Q: The target is a cyclophilin-like domain-containing protein from Alphaproteobacteria: MTRICITIDGQALKGELNASPPAEHFASLLPLTLTLNDYALKEKVSRLPKRLNSGNSPAGHQPSAGDITFYASWGNLAIFYEDFEYAAGLVKLGRITGPLDAFKSSSTLEARIEHAE

The starting nanobody, numbered sequentially, is: QLQLVESGGGLVQAGGSMRLSCAASGFSSILGYGWHRQAPGKQRELVAKIFINDPDYDDSVKGRFTISRDNTKNTVYLQMNSLKVEDTAVYYCAADPGPTYGGKIYWGQGTQVTVSS

Backbone model:
Amino acid sequence: MTRICITIDGQALKGELNASPPAEHFASLLPLTLTLNDYALKEKVSRLPKRLNSGNSPAGHQPSAGDITFYASWGNLAIFYEDFEYAAGLVKLGRITGPLDAFKSSSTLEARIEHAE
Amino acid sequence: QLQLVESGGGLVQAGGSMRLSCAASGFSSILGYGWHRQAPGKQRELVAKIFINDPDYDDSVKGRFTISRDNTKNTVYLQMNSLKVEDTAVYYCAADPGPTYGGKIYWGQGTQVTVSS
Repeated sequence: MTRICITIDGQALKGELNASPPAEHFASLLPLTLTLNDYALKEKVSRLPKRLNSGNSPAGHQPSAGDITFYASWGNLAIFYEDFEYAAGLVKLGRITGPLDAFKSSSTLEARIEHAE
Repeated sequence: QLQLVESGGGLVQAGGSMRLSCAASGFSSILGYGWHRQAPGKQRELVAKIFINDPDYDDSVKGRFTISRDNTKNTVYLQMNSLKVEDTAVYYCAADPGPTYGGKIYWGQGTQVTVSS
């Protein structure tokens, strides 16, 4: 488990990344400053500077609110703030461990993601 | 009914310009679009794609082609400038509505672009 901090418009949120190869690859890209755009009122999305190595990840995932994922078709980061149905090509990287209200405040958010501590 | 319809193709002289449009109907939202082309006897190849509002181009068309989208019309465009005979192909629109539709990609039927010398 890798601890991370996600700061959205000055509000610091805690998260955790799992030990999967794509999550380790994502952790190696930190720190990142990203513009997160709303998609479908379920998730915030952004391109990443590199496509993650999905390794032996499952073919898809069913998101829960708080999940930090990437979508293989575009290689984008996707952070869900609502539960959603199973989607092929979706790979879980970790989750937000606290309240998700910051993700619901506007359609576009500026986020800083970095290692915690 | 989910449908993509391309338009704007035709005959153009080398060095000329042409704009393709693709109207997507029946979708609540679309994560990204792509334009692909297939010349006679060749495999279909990606020309340009756009994630949200962030475009990306094949090296063969960089600086000459511009992809854009109008989300109020669920329409994607391809502006093609400085056309070459080698750009002759059937051009296909693709839409990826993202995880919302299980990762399925939707395709149009294509529009012919012919560049004469």

A: Every structure and outcome here is a model's prediction, not an experimental result.

Q: The first trial puts tryptophan in place of the binder's Phe51, which touches target Val45, Ser46, Arg47, Trp74 and Asn76, and isoleucine in place of Asp96, which hydrogen-bonds to target Tyr71, Ser73 and Trp74. Is that likely to hurt the interaction?

A: Yes, it likely hurts badly. No reliable pose emerges, and neither edit can be blamed alone.

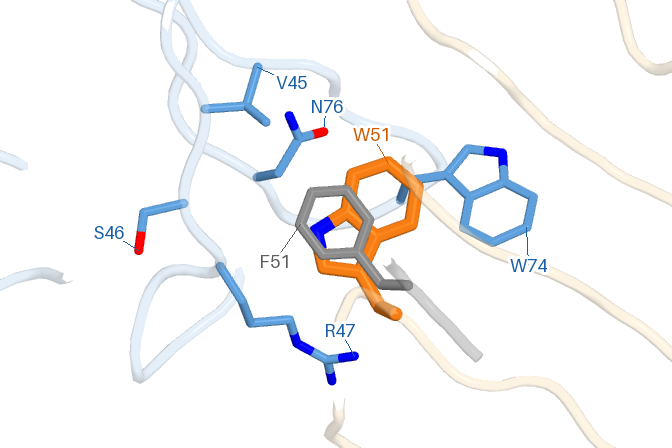
Tryptophan in place of Phe51 near target Val45, Arg47 and Trp74, with the old side chain gray, the new orange and the target's residues blue. These views use one predicted model apiece and draw its polar contacts as dashes; only those that persist from model to model count as bonds in the text.

Q: The binder's Pro99, in CDR3, rests on target Tyr71 and Leu90. Would phenylalanine in its place give me a better binder?

A: No, a worse one is predicted. The ring lies against target Tyr39, Ala40, Lys42, Glu43, Phe80 and Phe84 instead, perhaps fitting poorly where proline sits.

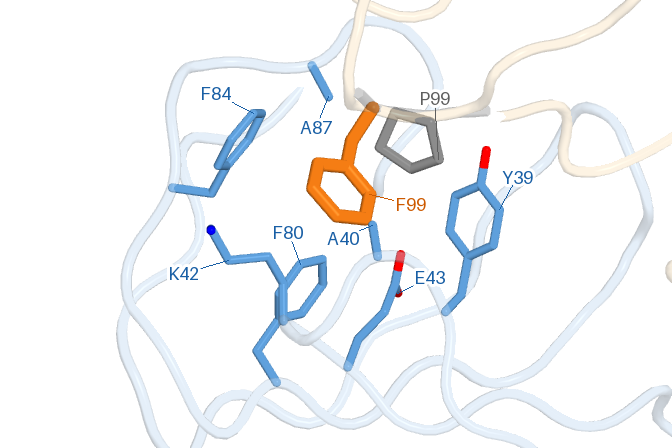
Phenylalanine in place of Pro99, near target Tyr39, Phe80 and Phe84.

Q: Does valine in place of the binder's Ile105, which grazes target Ser73, impair binding?

A: No, predicted binding is about the same. Valine also just grazes that serine, so little seems at stake. The starting design remains the current lead.

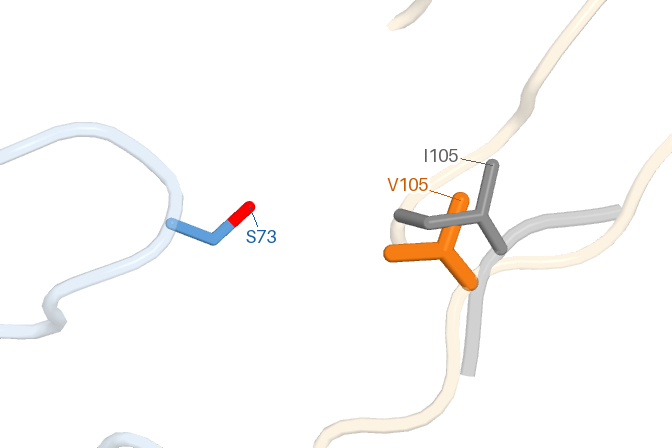
Valine in place of Ile105, near target Ser73.

Q: The binder's Tyr33 brushes target Trp74, which its Phe51 also contacts. Does leucine in place of Tyr33, with tryptophan in place of Phe51, reduce affinity?

A: Yes, predicted affinity falls sharply, with no dependable pose. Both trials with Trp51 fare badly, hinting at excess bulk, though neither isolates it.

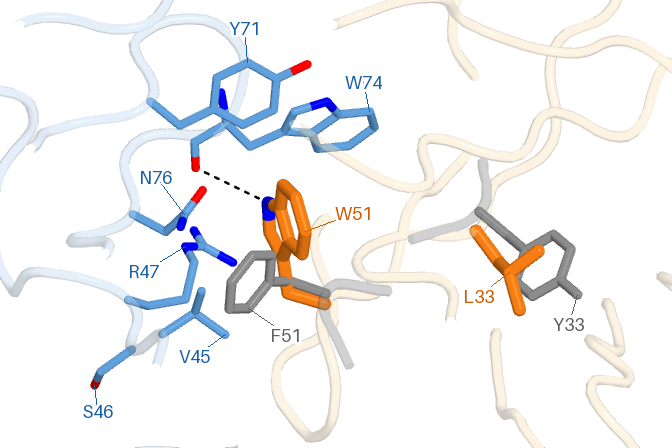
Leucine in place of Tyr33 and tryptophan in place of Phe51, near target Val45 and Trp74.

Q: The binder's Lys49 lies on target Trp74, near the like-charged target Arg51. Is serine in its place likely to hurt, together with leucine in place of Pro99, beside target Tyr71 and Leu90?

A: Yes, it likely hurts. Both positions keep their packing partners, and Leu99 adds target Phe80, Phe84 and Ala87. However, binder Asp56 loses its salt bridge to target Arg47, which may outweigh any relief from repulsion.

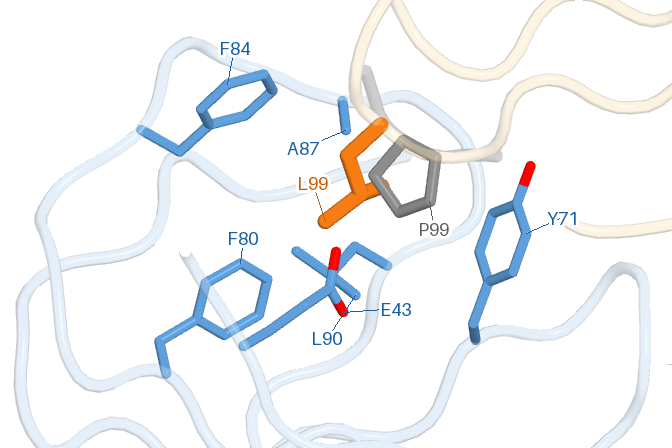
Leucine in place of Pro99, near target Tyr71, Phe84 and Leu90.

Q: Would I get a better binder from threonine in place of Phe51, on the target's Val45 patch, plus leucine in place of Pro99, on target Tyr71 and Leu90?

A: No, a far worse one is expected. The nanobody cannot be placed with confidence, so contacts offer no explanation.

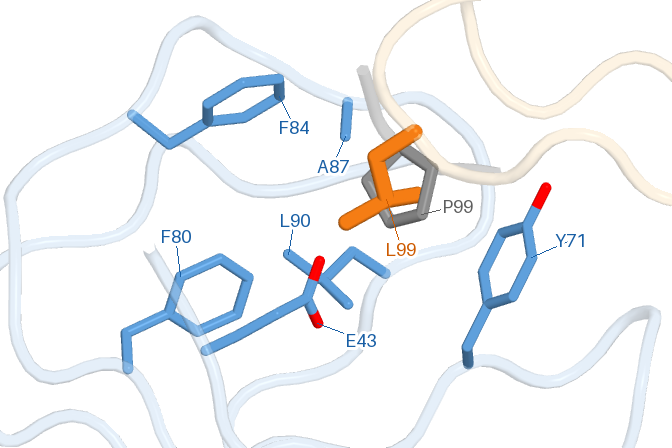
Leucine in place of Pro99, near target Tyr71, Phe80 and Leu90.

Q: The binder's Leu31 touches target Tyr39, Tyr71 and Trp74, with a backbone hydrogen bond to the first. Does phenylalanine in its place, with leucine in place of Ile105 beside target Ser73, impair binding?

A: Yes, modelled binding is impaired. Phe31 adds target Val45 and Asn76 but loses the backbone bond, Leu105 makes no lasting contact, and binder Asp96 loses its bond to target Ser73. The extra packing apparently cannot compensate.

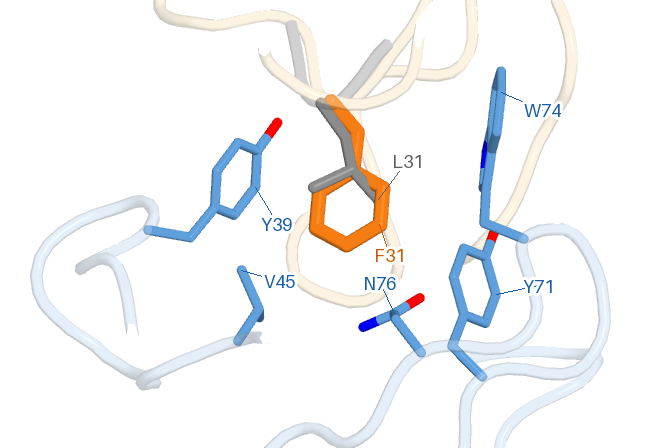
Phenylalanine in place of Leu31, near target Tyr39, Tyr71 and Trp74.

Q: Does leucine in place of Ile52, a CDR2 residue touching target Val45, reduce affinity?

A: No, it raises predicted affinity, and this becomes the current lead. Leu52 meets target Asn37 instead. Branching farther from the backbone may suit this strand surface, though the exchanged contact explains little.

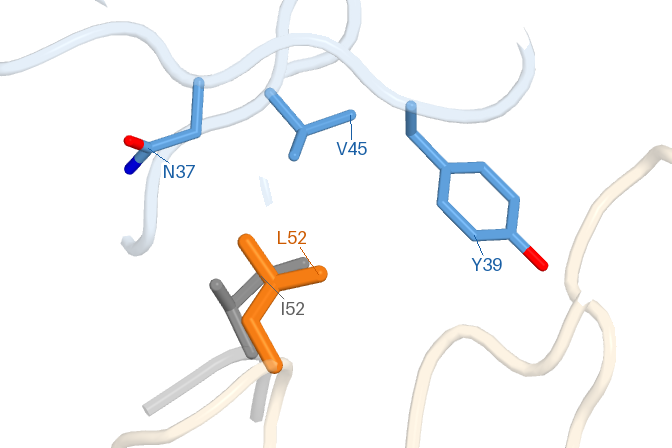
Leucine in place of Ile52, near target Asn37, Tyr39 and Val45.

Q: The binder's Gly32 skims target Trp74, and its Asp56 forms a salt bridge with target Arg47. Are isoleucine in place of Gly32 and glutamine in place of Asp56 likely to hurt?

A: Yes, they likely hurt a great deal. Ile32 presses on target Trp74, but binder Leu31 and Phe51 lose that ring. Gln56 trades the salt bridge for a hydrogen bond and packing. Crowding around the tryptophan is one possible cause.

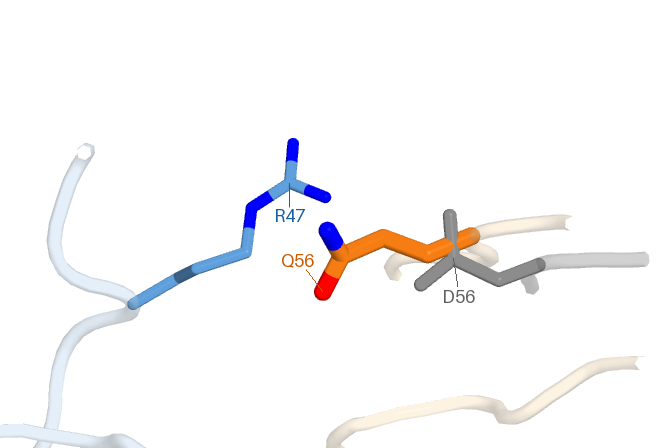
Glutamine in place of Asp56, near target Arg47.

Q: Would isoleucine in place of Gly32, by target Trp74, give a better binder alongside leucine in place of Phe51, which touches target Val45, Arg47, Trp74 and Asn76?

A: Yes, a better binder is predicted, and both edits join the current lead. Leu51 covers target Val45, Ser46 and Asn76. Binder Ile32 and His36 settle against target Trp74, whose backbone gains a hydrogen bond from binder Lys49, though some CDR1 contacts with target Tyr39 go. The smaller Leu51 plausibly makes room for Ile32.

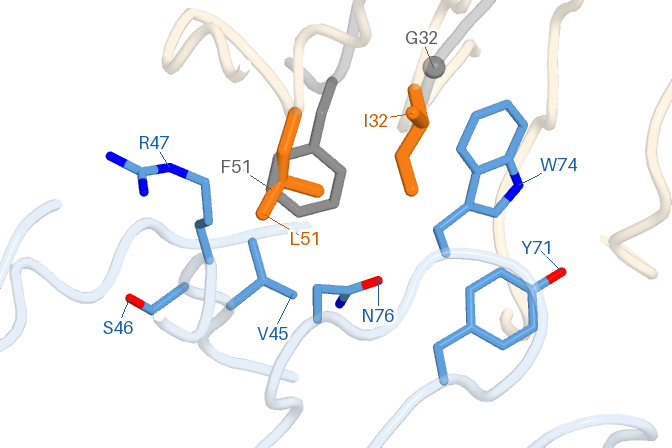
Isoleucine in place of Gly32 and leucine in place of Phe51, near target Val45, Trp74 and Asn76.

Q: Does methionine in place of the binder's Asp96, which hydrogen-bonds to target Tyr71 and Trp74, impair binding?

A: Yes, computed binding is severely impaired. Methionine touches both rings but bonds to neither, suggesting that their hydroxyl and NH groups need a good acceptor.

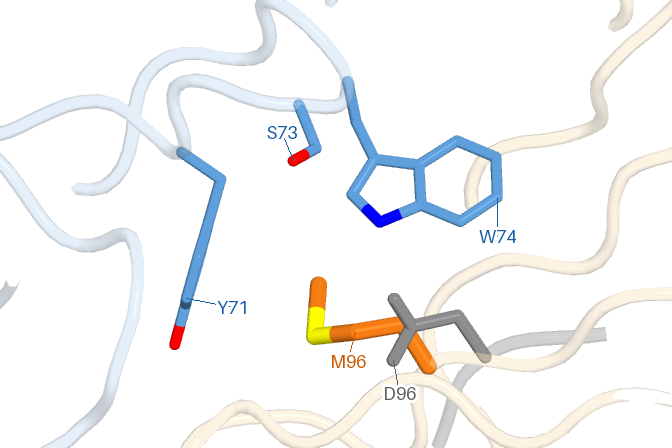
Methionine in place of Asp96, near target Tyr71, Ser73 and Trp74.

Q: In CDR1, Ser29 hydrogen-bonds to target Tyr39, which the binder's Ile30 only brushes. Does leucine in place of both Ser29 and Ile30 reduce affinity?

A: Yes, expected affinity drops steeply. Leu29 lies against the tyrosine with a backbone hydrogen bond, while Leu30 stays marginal. Losing the serine hydroxyl may matter, but the contacts hardly explain so large a fall.

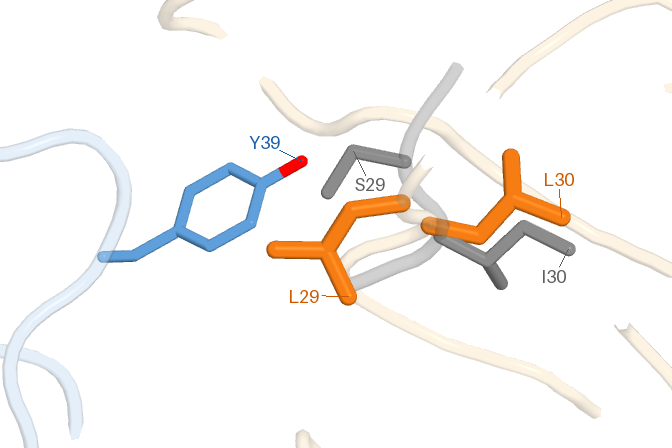
Leucine in place of both Ser29 and Ile30, near target Tyr39.

Q: The binder's Asp54 forms a salt bridge with target Arg47. Is tryptophan in its place likely to hurt, with isoleucine in place of Pro99, on target Tyr71 and Leu90?

A: Yes, it likely does great harm. Trp54 spreads over target Thr35, Asn37 and Val45 through Arg47 without the salt bridge, and Ile99 shifts to target Lys42, Phe80 and Phe84. Binder Leu51 and Leu52 lose contacts, so added bulk may be displacing useful packing.

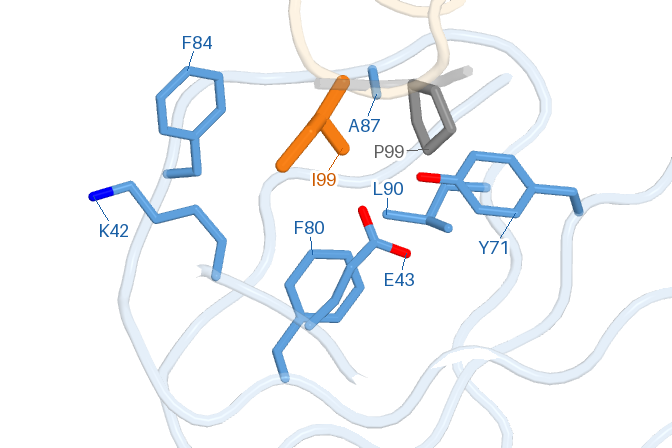
Isoleucine in place of Pro99, near target Lys42, Phe80 and Phe84.

Q: Would I get a better binder with phenylalanine in place of Leu31, which holds target Tyr39, and proline in place of Asp54, the partner of target Arg47?

A: No, a much worse one is predicted, with no trustworthy pose. Proline removes a charge and constrains the loop, but either edit could be responsible.

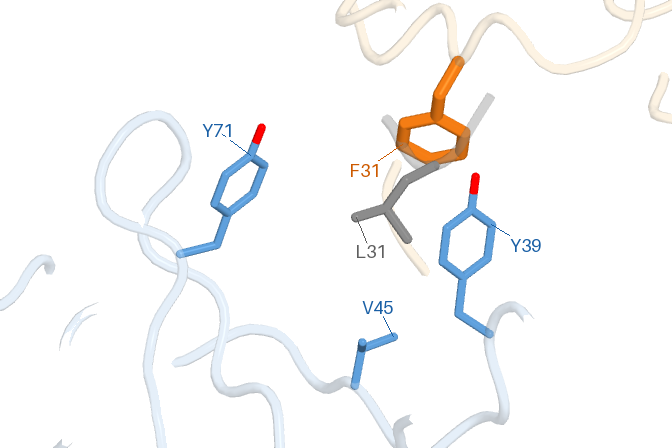
Phenylalanine in place of Leu31, laid onto the earlier design's pose near target Tyr39, Val45 and Tyr71.

Q: The binder's Asp56 now simply rests against target Arg47, and its Thr100 against target Ala40, Lys42 and Phe84. Do glutamine in place of Asp56 and valine in place of Thr100 impair binding?

A: No, they improve predicted binding, and both enter the current lead. Each keeps its partners, while binder Pro55 gains a backbone hydrogen bond to target Arg47. Valine may suit its largely nonpolar surroundings, and position 56 has no salt bridge left to lose, but the credit cannot be divided.

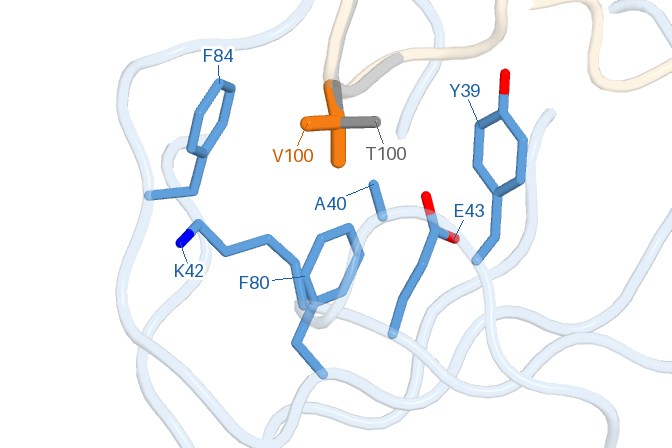
Valine in place of Thr100, near target Ala40, Lys42 and Phe84.

Q: Does valine in place of the binder's Ile32, which leans on target Trp74, reduce affinity?

A: No, computed affinity stays about level. Valine still reaches the ring, so the extra carbon seems dispensable. The current lead keeps Ile32.

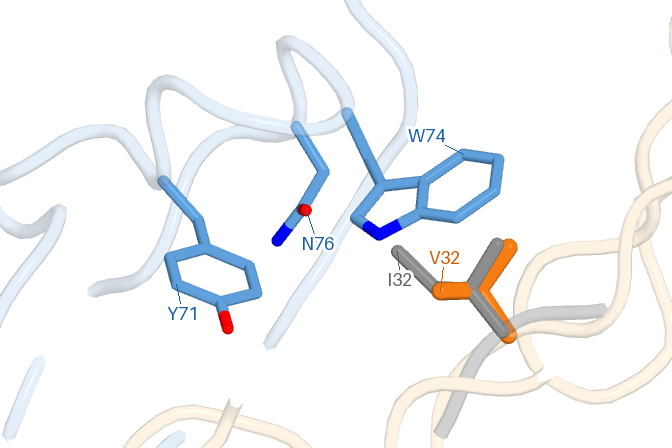
Valine in place of Ile32, near target Tyr71, Trp74 and Asn76.

Q: The binder's Lys49 lies on target Trp74 and bonds to its backbone, while binder Gly98 skims target Tyr39 and Tyr71. Are phenylalanine in place of Lys49 and isoleucine in place of Gly98 likely to hurt?

A: Yes, they likely hurt severely, and no convincing complex emerges. Phenylalanine cannot supply lysine's hydrogen bond, and CDR3 may need glycine's flexibility.

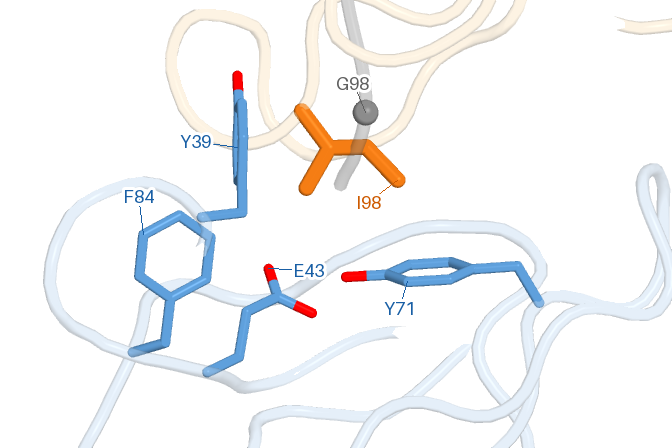
Isoleucine in place of Gly98, near target Tyr39, Glu43 and Tyr71.

Q: Would histidine in place of Gly34, at the edge of target Trp74, and threonine in place of Leu52, on target Tyr39 and Val45, give me a better binder?

A: No, the prediction is far worse. With the pose uncertain, crowding by histidine and lost nonpolar packing are only guesses.

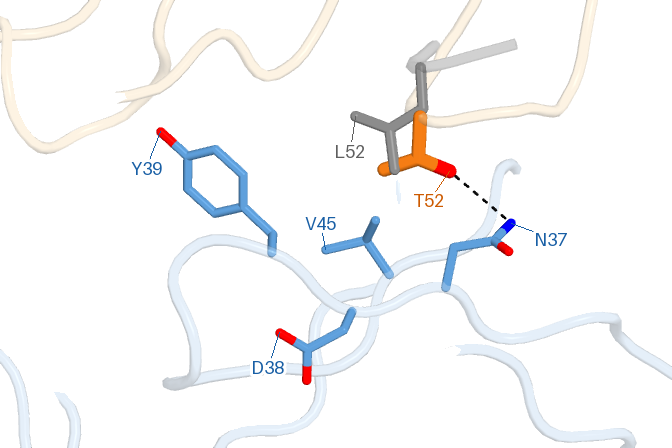
Threonine in place of Leu52, near target Asn37, Tyr39 and Val45.

Q: Which design is best overall?

A: The current lead, carrying Ile32, Leu51, Leu52, Gln56 and Val100, is predicted to bind far better than the start, with a confidently modelled interface: QLQLVESGGGLVQAGGSMRLSCAASGFSSILIYGWHRQAPGKQRELVAKILLNDPQYDDSVKGRFTISRDNTKNTVYLQMNSLKVEDTAVYYCAADPGPVYGGKIYWGQGTQVTVSS

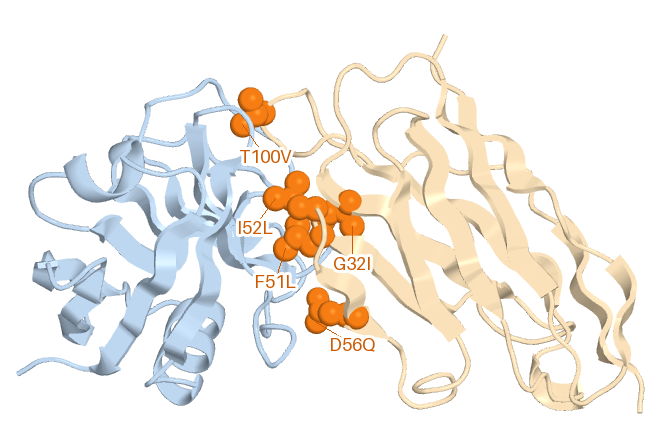
The final complex, with the target pale blue, the binder pale orange and the changed side chains as orange spheres.

Q: What does this target want from a binder?

A: The predictions favor hydrogen bonds to its aromatic residues: binder Asp96 to target Tyr71 and Trp74, Lys49 to that tryptophan's backbone, and Ser29 plus the backbones of Leu31 and Pro97 to target Tyr39. Target Arg47 pairs with the binder's acidic Asp54.

Around these, they favor modest aliphatic side chains on the binder: isoleucine or valine at 32 against target Trp74, accompanied by Leu51; Leu52 by target Val45; Pro99 on target Tyr71 and Leu90; and Val100, tried only with Gln56, by target Phe84.

They disfavor nonpolar replacements for binder Asp96, larger residues at 99 and, on evidence from paired edits only, added aromatic bulk at 31, 51 or 54. Neighbors are best judged together, since Ile32 and Gln56 fare badly as a pair, yet each belongs to a predicted improvement in another setting.